Mutations in a minibinder designed against a Janthinobacterium A/B barrel protein

The starting design is an 89-residue helical minibinder set against a stress-response A/B barrel domain-containing protein from an unclassified Janthinobacterium. All structures and outcomes described here are computed, and none has been tested by experiment.

Target sequence: MACSTAPLRHIVLCEFIDDISAAKHAELVREFSQLKDRIPGVLKFEWGQNVSAEGLDDGYTDCFTLTFSGAAARDAYLVHPEHLLFVDLLKPWLGRVLVIDYVAQETLA

Starting binder sequence: LSANMSDYELMLEFNMFALKRGKEAGFEEFEDFYEASFEFVDEMLEEFGVSDEEEREEIRRRLFNLIEENKREGALKNLFDLVLGKPVV

This is the structural model for those sequences.
Amino acid sequence: MACSTAPLRHIVLCEFIDDISAAKHAELVREFSQLKDRIPGVLKFEWGQNVSAEGLDDGYTDCFTLTFSGAAARDAYLVHPEHLLFVDLLKPWLGRVLVIDYVAQETLA
Amino acid sequence: LSANMSDYELMLEFNMFALKRGKEAGFEEFEDFYEASFEFVDEMLEEFGVSDEEEREEIRRRLFNLIEENKREGALKNLFDLVLGKPVV
Repeated sequence: MACSTAPLRHIVLCEFIDDISAAKHAELVREFSQLKDRIPGVLKFEWGQNVSAEGLDDGYTDCFTLTFSGAAARDAYLVHPEHLLFVDLLKPWLGRVLVIDYVAQETLA
Repeated sequence: LSANMSDYELMLEFNMFALKRGKEAGFEEFEDFYEASFEFVDEMLEEFGVSDEEEREEIRRRLFNLIEENKREGALKNLFDLVLGKPVV
């Protein structure tokens, strides 16, 4: 059952350029995580490096997951000045990016 | 919309307005969107009905400065990418 209060997940898969240093990578992860504190409406931030074993990951190395209360909060995040400044910080280091947004659905028995 | 809003709050309101109007207008080039941004400020002031002329002029001046700063810092280009429907993380 989908409802207007169901959380929206914003999934960002990244492949960074080969030349990114470990220090720069850590800096970008930290800066991304701080958006939760700077932007109202970001309810949760989670990050991990890809540990998939099946070879079905198309080479993406990092996954960021943001949780919003809904599409309105996600839309405000996308245009938020702090987010747009972070995007500029991130862009030079991105090789590829894939973004999926979904509204969480309950699976009823 | 008021002069009591912080610069971040003003720019957020502008970004939401500009995203909507930019999608409606169908810009193809960033420079055209950048030039139109200043017109969006005047349209925004009219739509929100800010009646006091000194307050309108203060908000206008602050937003013009913020647009220039955001262009220089790359944030305005990232807003234009959203207008184009490009992914922005």

The binder sits mainly on a helical stretch of the target. Its helix 1 lies against target Val79 to Glu82, while helix 4 covers target Leu78, Val79, Leu84 and Val87 and makes polar contacts with Lys91. Helix 3 touches target Leu85, and the binder's C-terminal tail reaches the target's sheet. Each candidate carries mutations of the running best, initially the starting design.

1. G74N with L82M is predicted to leave affinity intact. Binder Gly74, in a loop, hardly reaches target Asp88, whereas asparagine hydrogen-bonds to it. In helix 4, Met82 rests on target Leu78 and Val79 as leucine does. The added hydrogen bond brings the pair no net benefit, and neither mutation is kept.

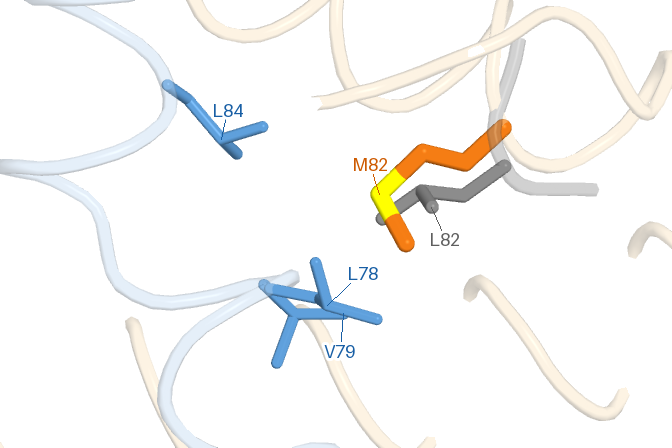
L82M beside target Leu78, Val79 and Leu84, with the old side chain in gray, the new one in orange and target residues in blue. These views use one predicted model apiece and draw its polar contacts as dashes; only those that persist from model to model count as bonds in the text.

2. The L82I variant is modelled to engage the target as strongly as the running best does, and is set aside. Isoleucine keeps the contacts with target Leu78 and Val79, while nearby contacts shift in both directions. This position appears to accept nonpolar side chains of different shapes.

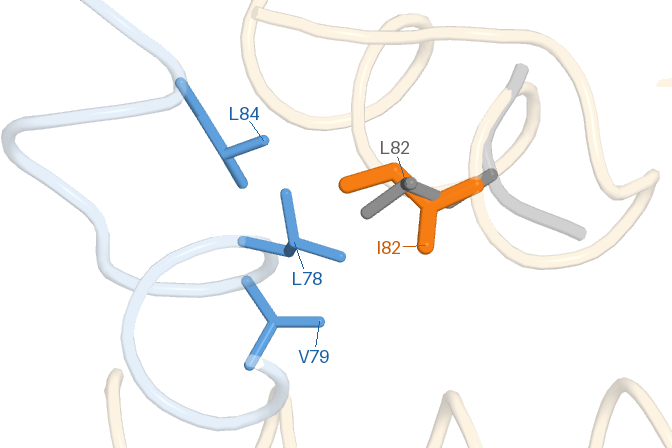
L82I with target Leu78, Val79 and Leu84.

3. With N15Y, the predicted affinity falls. Binder Asn15, in helix 1, lies against target Val79 and hydrogen-bonds to its backbone. The tyrosine variant cannot be placed reliably, so its contacts are unknown, but a large ring is probably a poor substitute for the short amide. Asn15 stays.

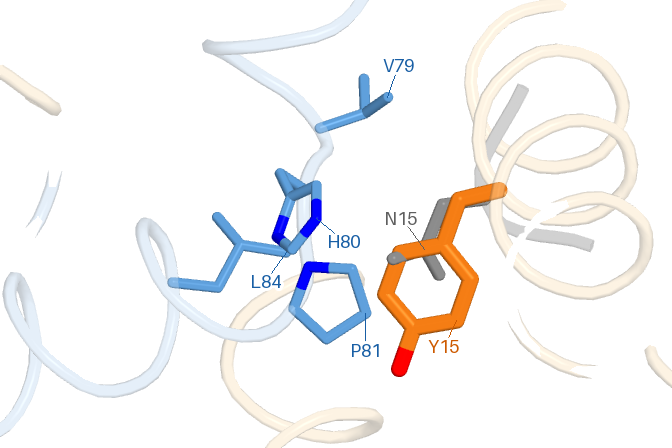
N15Y with target Val79, His80, Pro81 and Leu84.

4. Relative to the running best, L12F with L79M makes the computed interaction neither stronger nor weaker. In helix 1, Phe12 adds target Ala76 and Pro81 to leucine's partners, Val79 and His80. In helix 4, Met79 preserves contact with target Val79 and Leu84, although binder Asn78 no longer packs against Leu84. The pair is not retained.

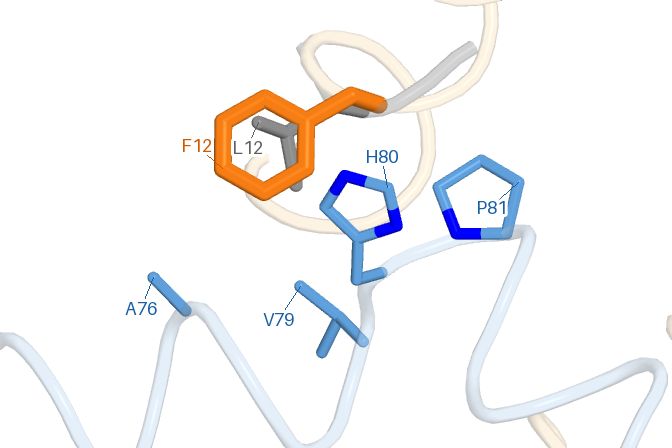
L12F with target Ala76, Val79, His80 and Pro81.

5. According to the prediction, the M11F variant binds no differently from the running best. Methionine and phenylalanine at this helix 1 position both touch only target Pro81, so the ring finds no new partner. Met11 remains.

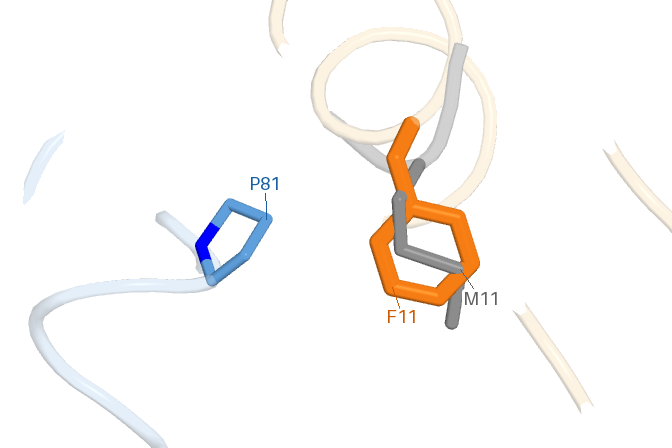
M11F with target Pro81.

6. L79A seems, in the model, to diminish affinity. Binder Leu79 lies against target Val79 and Leu84, and the alanine variant has no dependable placement. Since methionine is tolerated here, a methyl group is probably too small to cover this hydrophobic patch. Leucine is kept.

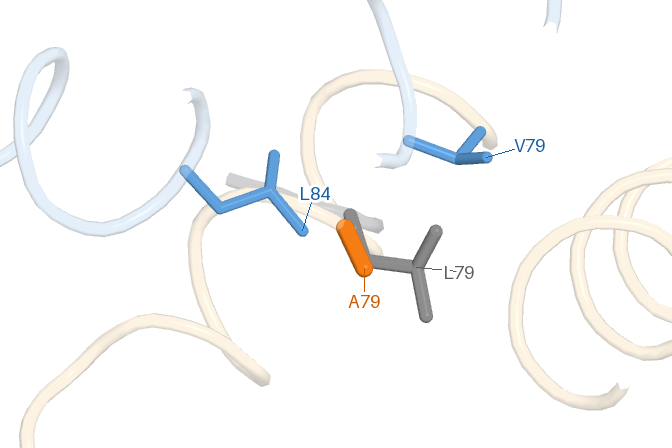
L79A with target Val79 and Leu84.

7. The N15V variant is expected to engage the target less strongly than the running best does, and is dropped. Its position on the target is uncertain. Valine is close to asparagine in size but cannot form the side-chain hydrogen bond to the backbone of target Val79. Taken with N15Y, this suggests that the amide itself matters.

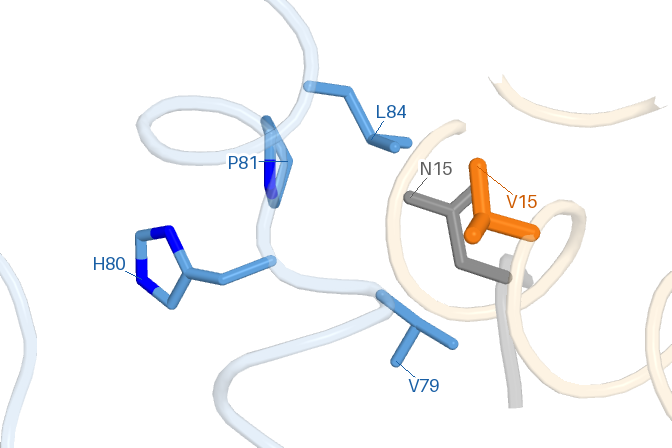
N15V with target Val79, His80, Pro81 and Leu84.

8. With V88I, the computed affinity stays where it was. In the binder's tail, isoleucine touches target His83 and Val87 just as valine does, its extra carbon reaching nothing new. The running best is unchanged.

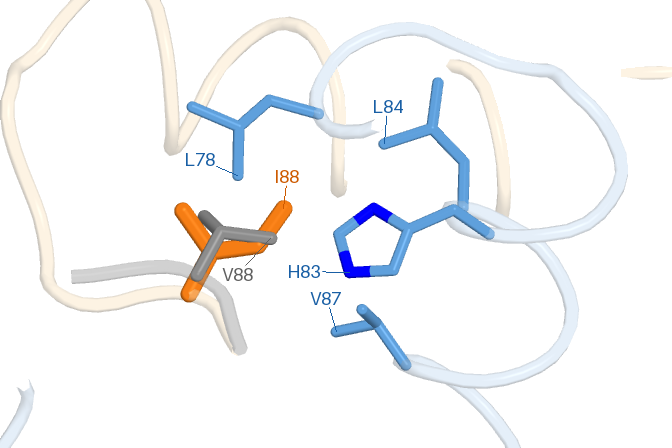
V88I with target Leu78, His83, Leu84 and Val87.

9. Relative to the running best, E73R with L82K makes the predicted interaction weaker. Binder Glu73, in helix 3, originally touches target Leu85, and binder Leu82 covers target Leu78 and Val79. The variant cannot be positioned with confidence. A lysine charge against that nonpolar surface is a plausible cause, though this candidate cannot separate the mutations. The pair is discarded.

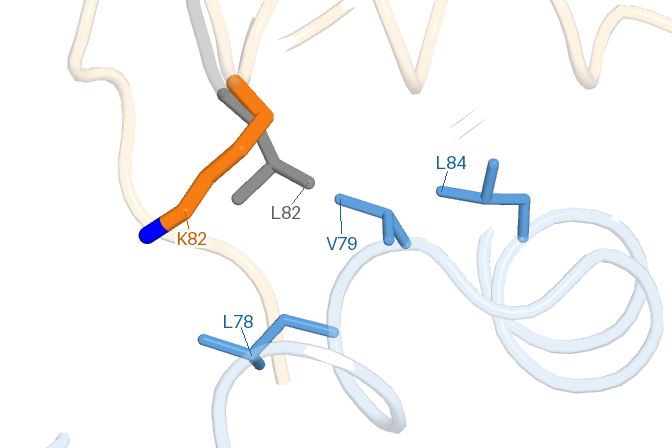
L82K with target Leu78, Val79 and Leu84.

10. According to the prediction, the D81E variant binds as well as the running best. Either acid in helix 4 forms a salt bridge with target Lys91, whose flexible side chain presumably accommodates both lengths. Asp81 stays.

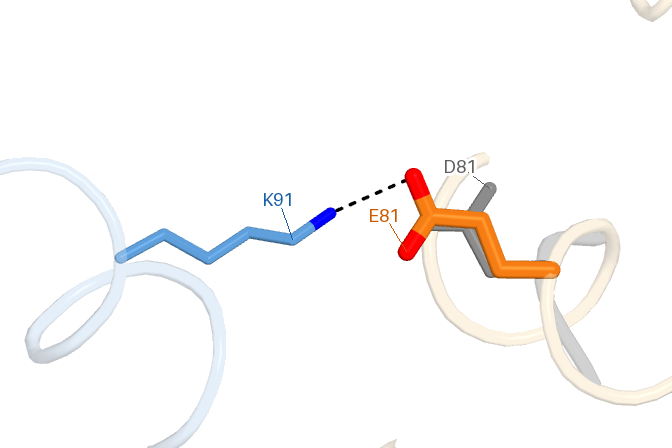
D81E with target Lys91.

11. Y8M is predicted to enhance affinity greatly. Binder Tyr8, in helix 1, lies on target Pro81 and Glu82 and hydrogen-bonds to the latter. Methionine gives up that bond, keeps both packing partners and also reaches target His80. A slimmer, flexible side chain may fit this surface more closely than a rigid ring, and an exposed hydrogen bond competing with water may be worth little. This candidate becomes the running best.

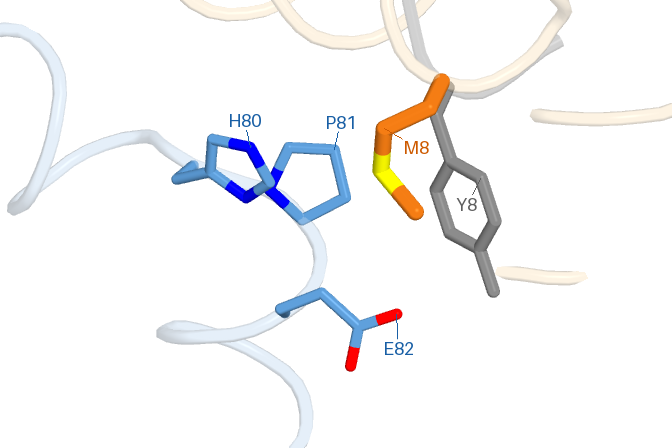
Y8M with target His80, Pro81 and Glu82.

12. The L19Y variant is computed to engage the target as strongly as the running best does. Binder Leu19, further along helix 1, now touches target Val79, and tyrosine does the same. Binder Val89 gains contact with target Phe86 to no evident advantage, and the mutation is not adopted.

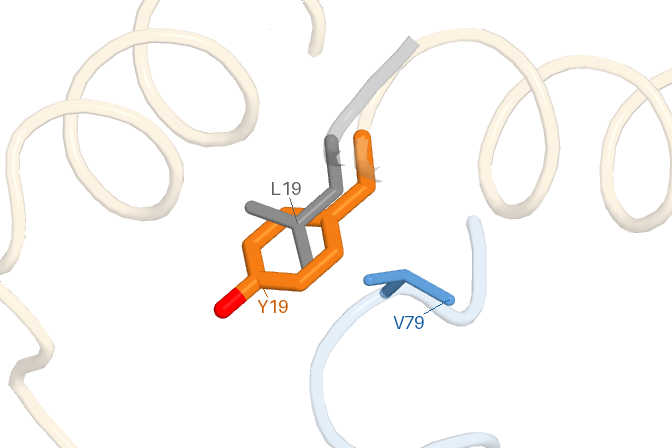
L19Y with target Val79.

13. With E73R and V88M, the predicted affinity rises. Binder Arg73 touches target Leu85 as glutamate does. Binder Val88 contacts only target Val87 in the running best, whereas the longer methionine also reaches Leu78 and His83. Binder Ala75 and Val89 pick up target Leu85 and Phe86, respectively. Fuller packing by the tail may explain the gain, but neither mutation is tested alone. Both are carried forward, and their success points to Lys82 as the likelier liability in candidate 9.

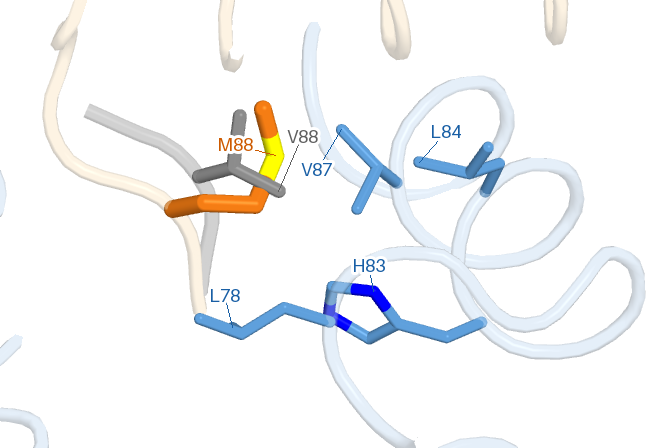
V88M with target Leu78, His83, Leu84 and Val87.

14. Relative to the running best, L19A with R73W makes the modelled interaction weaker. Binder Ala19 scarcely reaches target Val79, and binder Trp73, despite its bulk, only grazes target Leu85 and Asp88. Both positions lose packing, so either could be responsible, and neither mutation is kept.

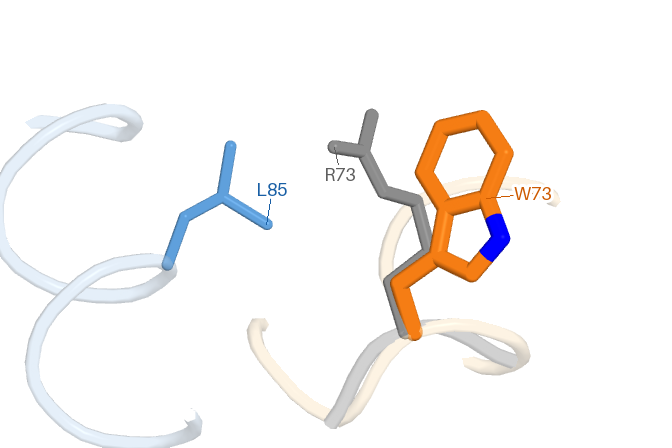
R73W with target Leu85.

15. According to the prediction, the variant with L12F and L79R binds far worse than the running best, and it is dropped. Binder Phe12 again extends to target Ala76. Binder Arg79 loses target Val79 and only brushes Leu84, while binder Ala75 and Asn78 lose their packing on target Leu85 and Leu84, respectively. Because L12F is tolerated in candidate 4, the likelier cause is a charged group on the hydrophobic patch, unsettling helix 4.

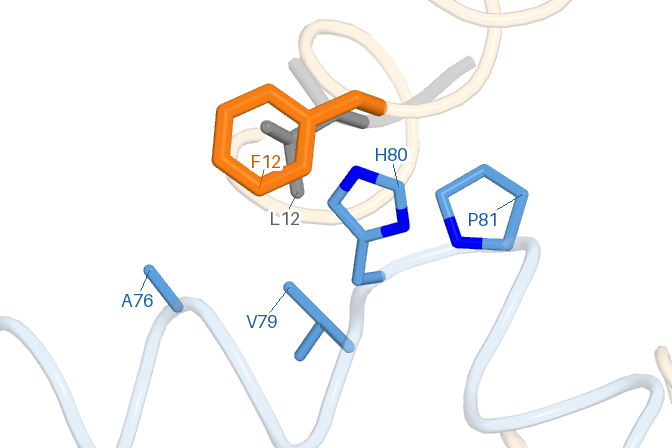
L12F with target Ala76, Val79, His80 and Pro81.

16. M8L with L19K appears to leave the predicted affinity intact. Binder Leu8 retains target His80 and Pro81 but not Glu82, consistent with an aliphatic side chain suiting this site. Binder Lys19 still touches target Val79, presumably through its hydrocarbon stem. The running best stands.

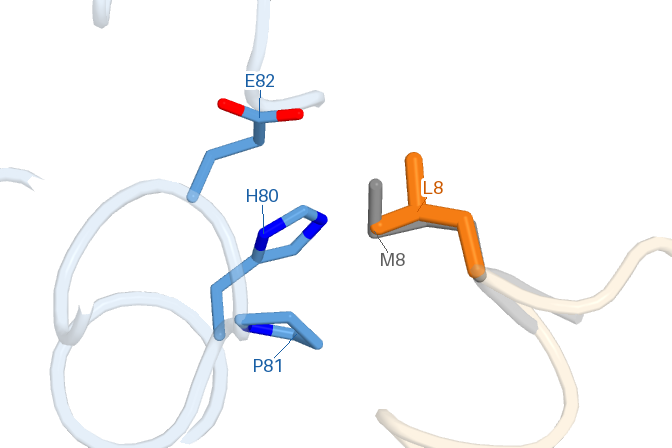
M8L with target His80, Pro81 and Glu82.

17. The N70Y variant is predicted to engage the target more strongly than the running best does. Binder Asn70, in helix 3, has no persistent contact, whereas tyrosine reaches target Pro81 and Leu85. The ring probably helps by covering additional nonpolar surface from a previously unused position. N70Y joins the running best.

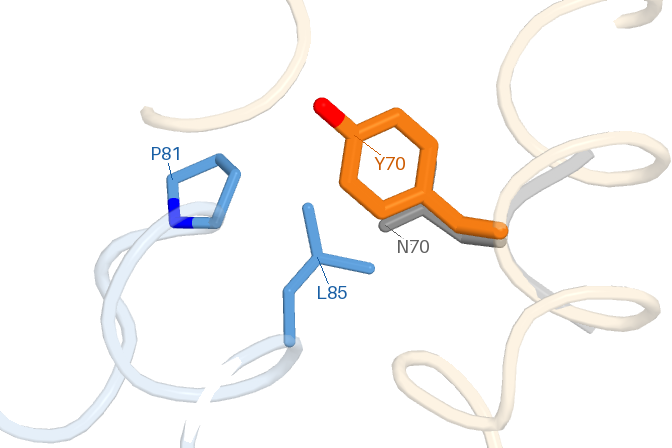
N70Y with target Pro81 and Leu85.

18. With A75V and N78Y, both in helix 4, the computed affinity falls. Binder Val75 keeps alanine's contacts with target Leu84 and Leu85. Binder Asn78 hydrogen-bonds to the target's Leu84 backbone and to Lys91; tyrosine trades these bonds for one to Asp88 and lies along Val87, Asp88 and Lys91. Binder Tyr70 and Leu79 also lose target Leu85 and Leu84, respectively. The lost hydrogen bonds or the combined bulk could be responsible, and the pair is not retained.

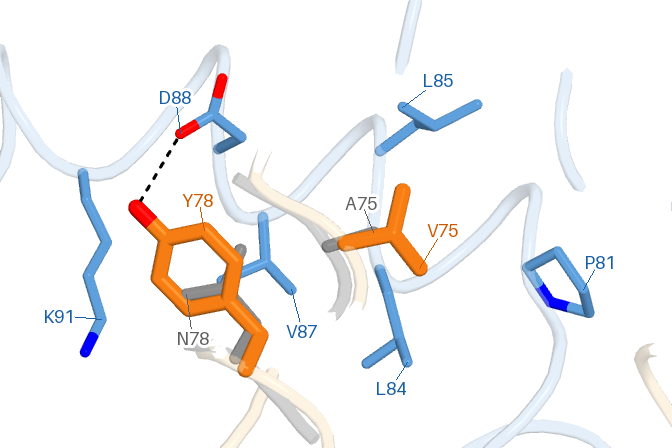
N78Y and A75V with target Pro81, Leu84, Leu85, Val87, Asp88 and Lys91.

The best design overall is candidate 17, carrying Y8M, N70Y, E73R and V88M. Its interface is modelled with confidence, and it is predicted to bind far better than the starting design.

Final binder sequence: LSANMSDMELMLEFNMFALKRGKEAGFEEFEDFYEASFEFVDEMLEEFGVSDEEEREEIRRRLFNLIEEYKRRGALKNLFDLVLGKPMV

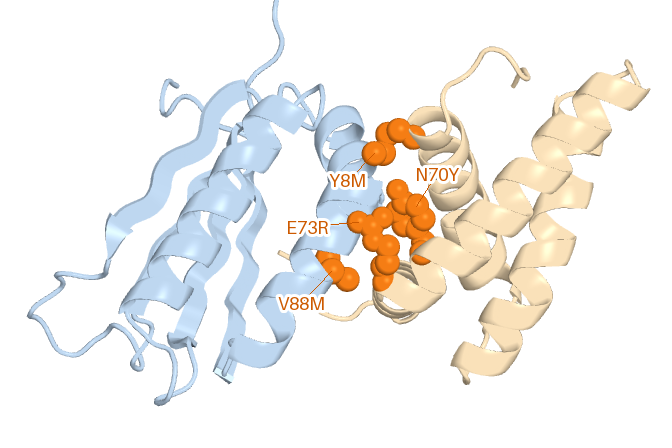
The final complex, with the target in pale blue, the binder in pale orange and side chains that differ from the start as orange spheres.

Against this target, the predictions favor close nonpolar packing from Leu78 to Val87, anchored by hydrogen bonds to the target's backbone. On the binder, they favor methionine or leucine at position 8 against target His80 and Pro81, tyrosine at 70 over target Pro81 and Leu85, and medium-sized hydrophobic residues at 79 and 82 against target Leu84, Leu78 and Val79. Met88 and Arg73 are favored as a pair. Binder Asn15 is best preserved for its backbone hydrogen bond, and probably Asn78 as well, while either acid at 81 pairs with target Lys91. Binder Val89, never varied, bonds through its backbone to target His10 and Tyr77.

The predictions disfavor alanine at binder position 79, tyrosine or valine at 15 and, judging from paired mutations, positive charge at 79 or 82. The combinations of Ala19 with Trp73 and Val75 with Tyr78 are also best avoided. Aromatic rings at 11, 12 or 19 bring no predicted gain in the candidates tried.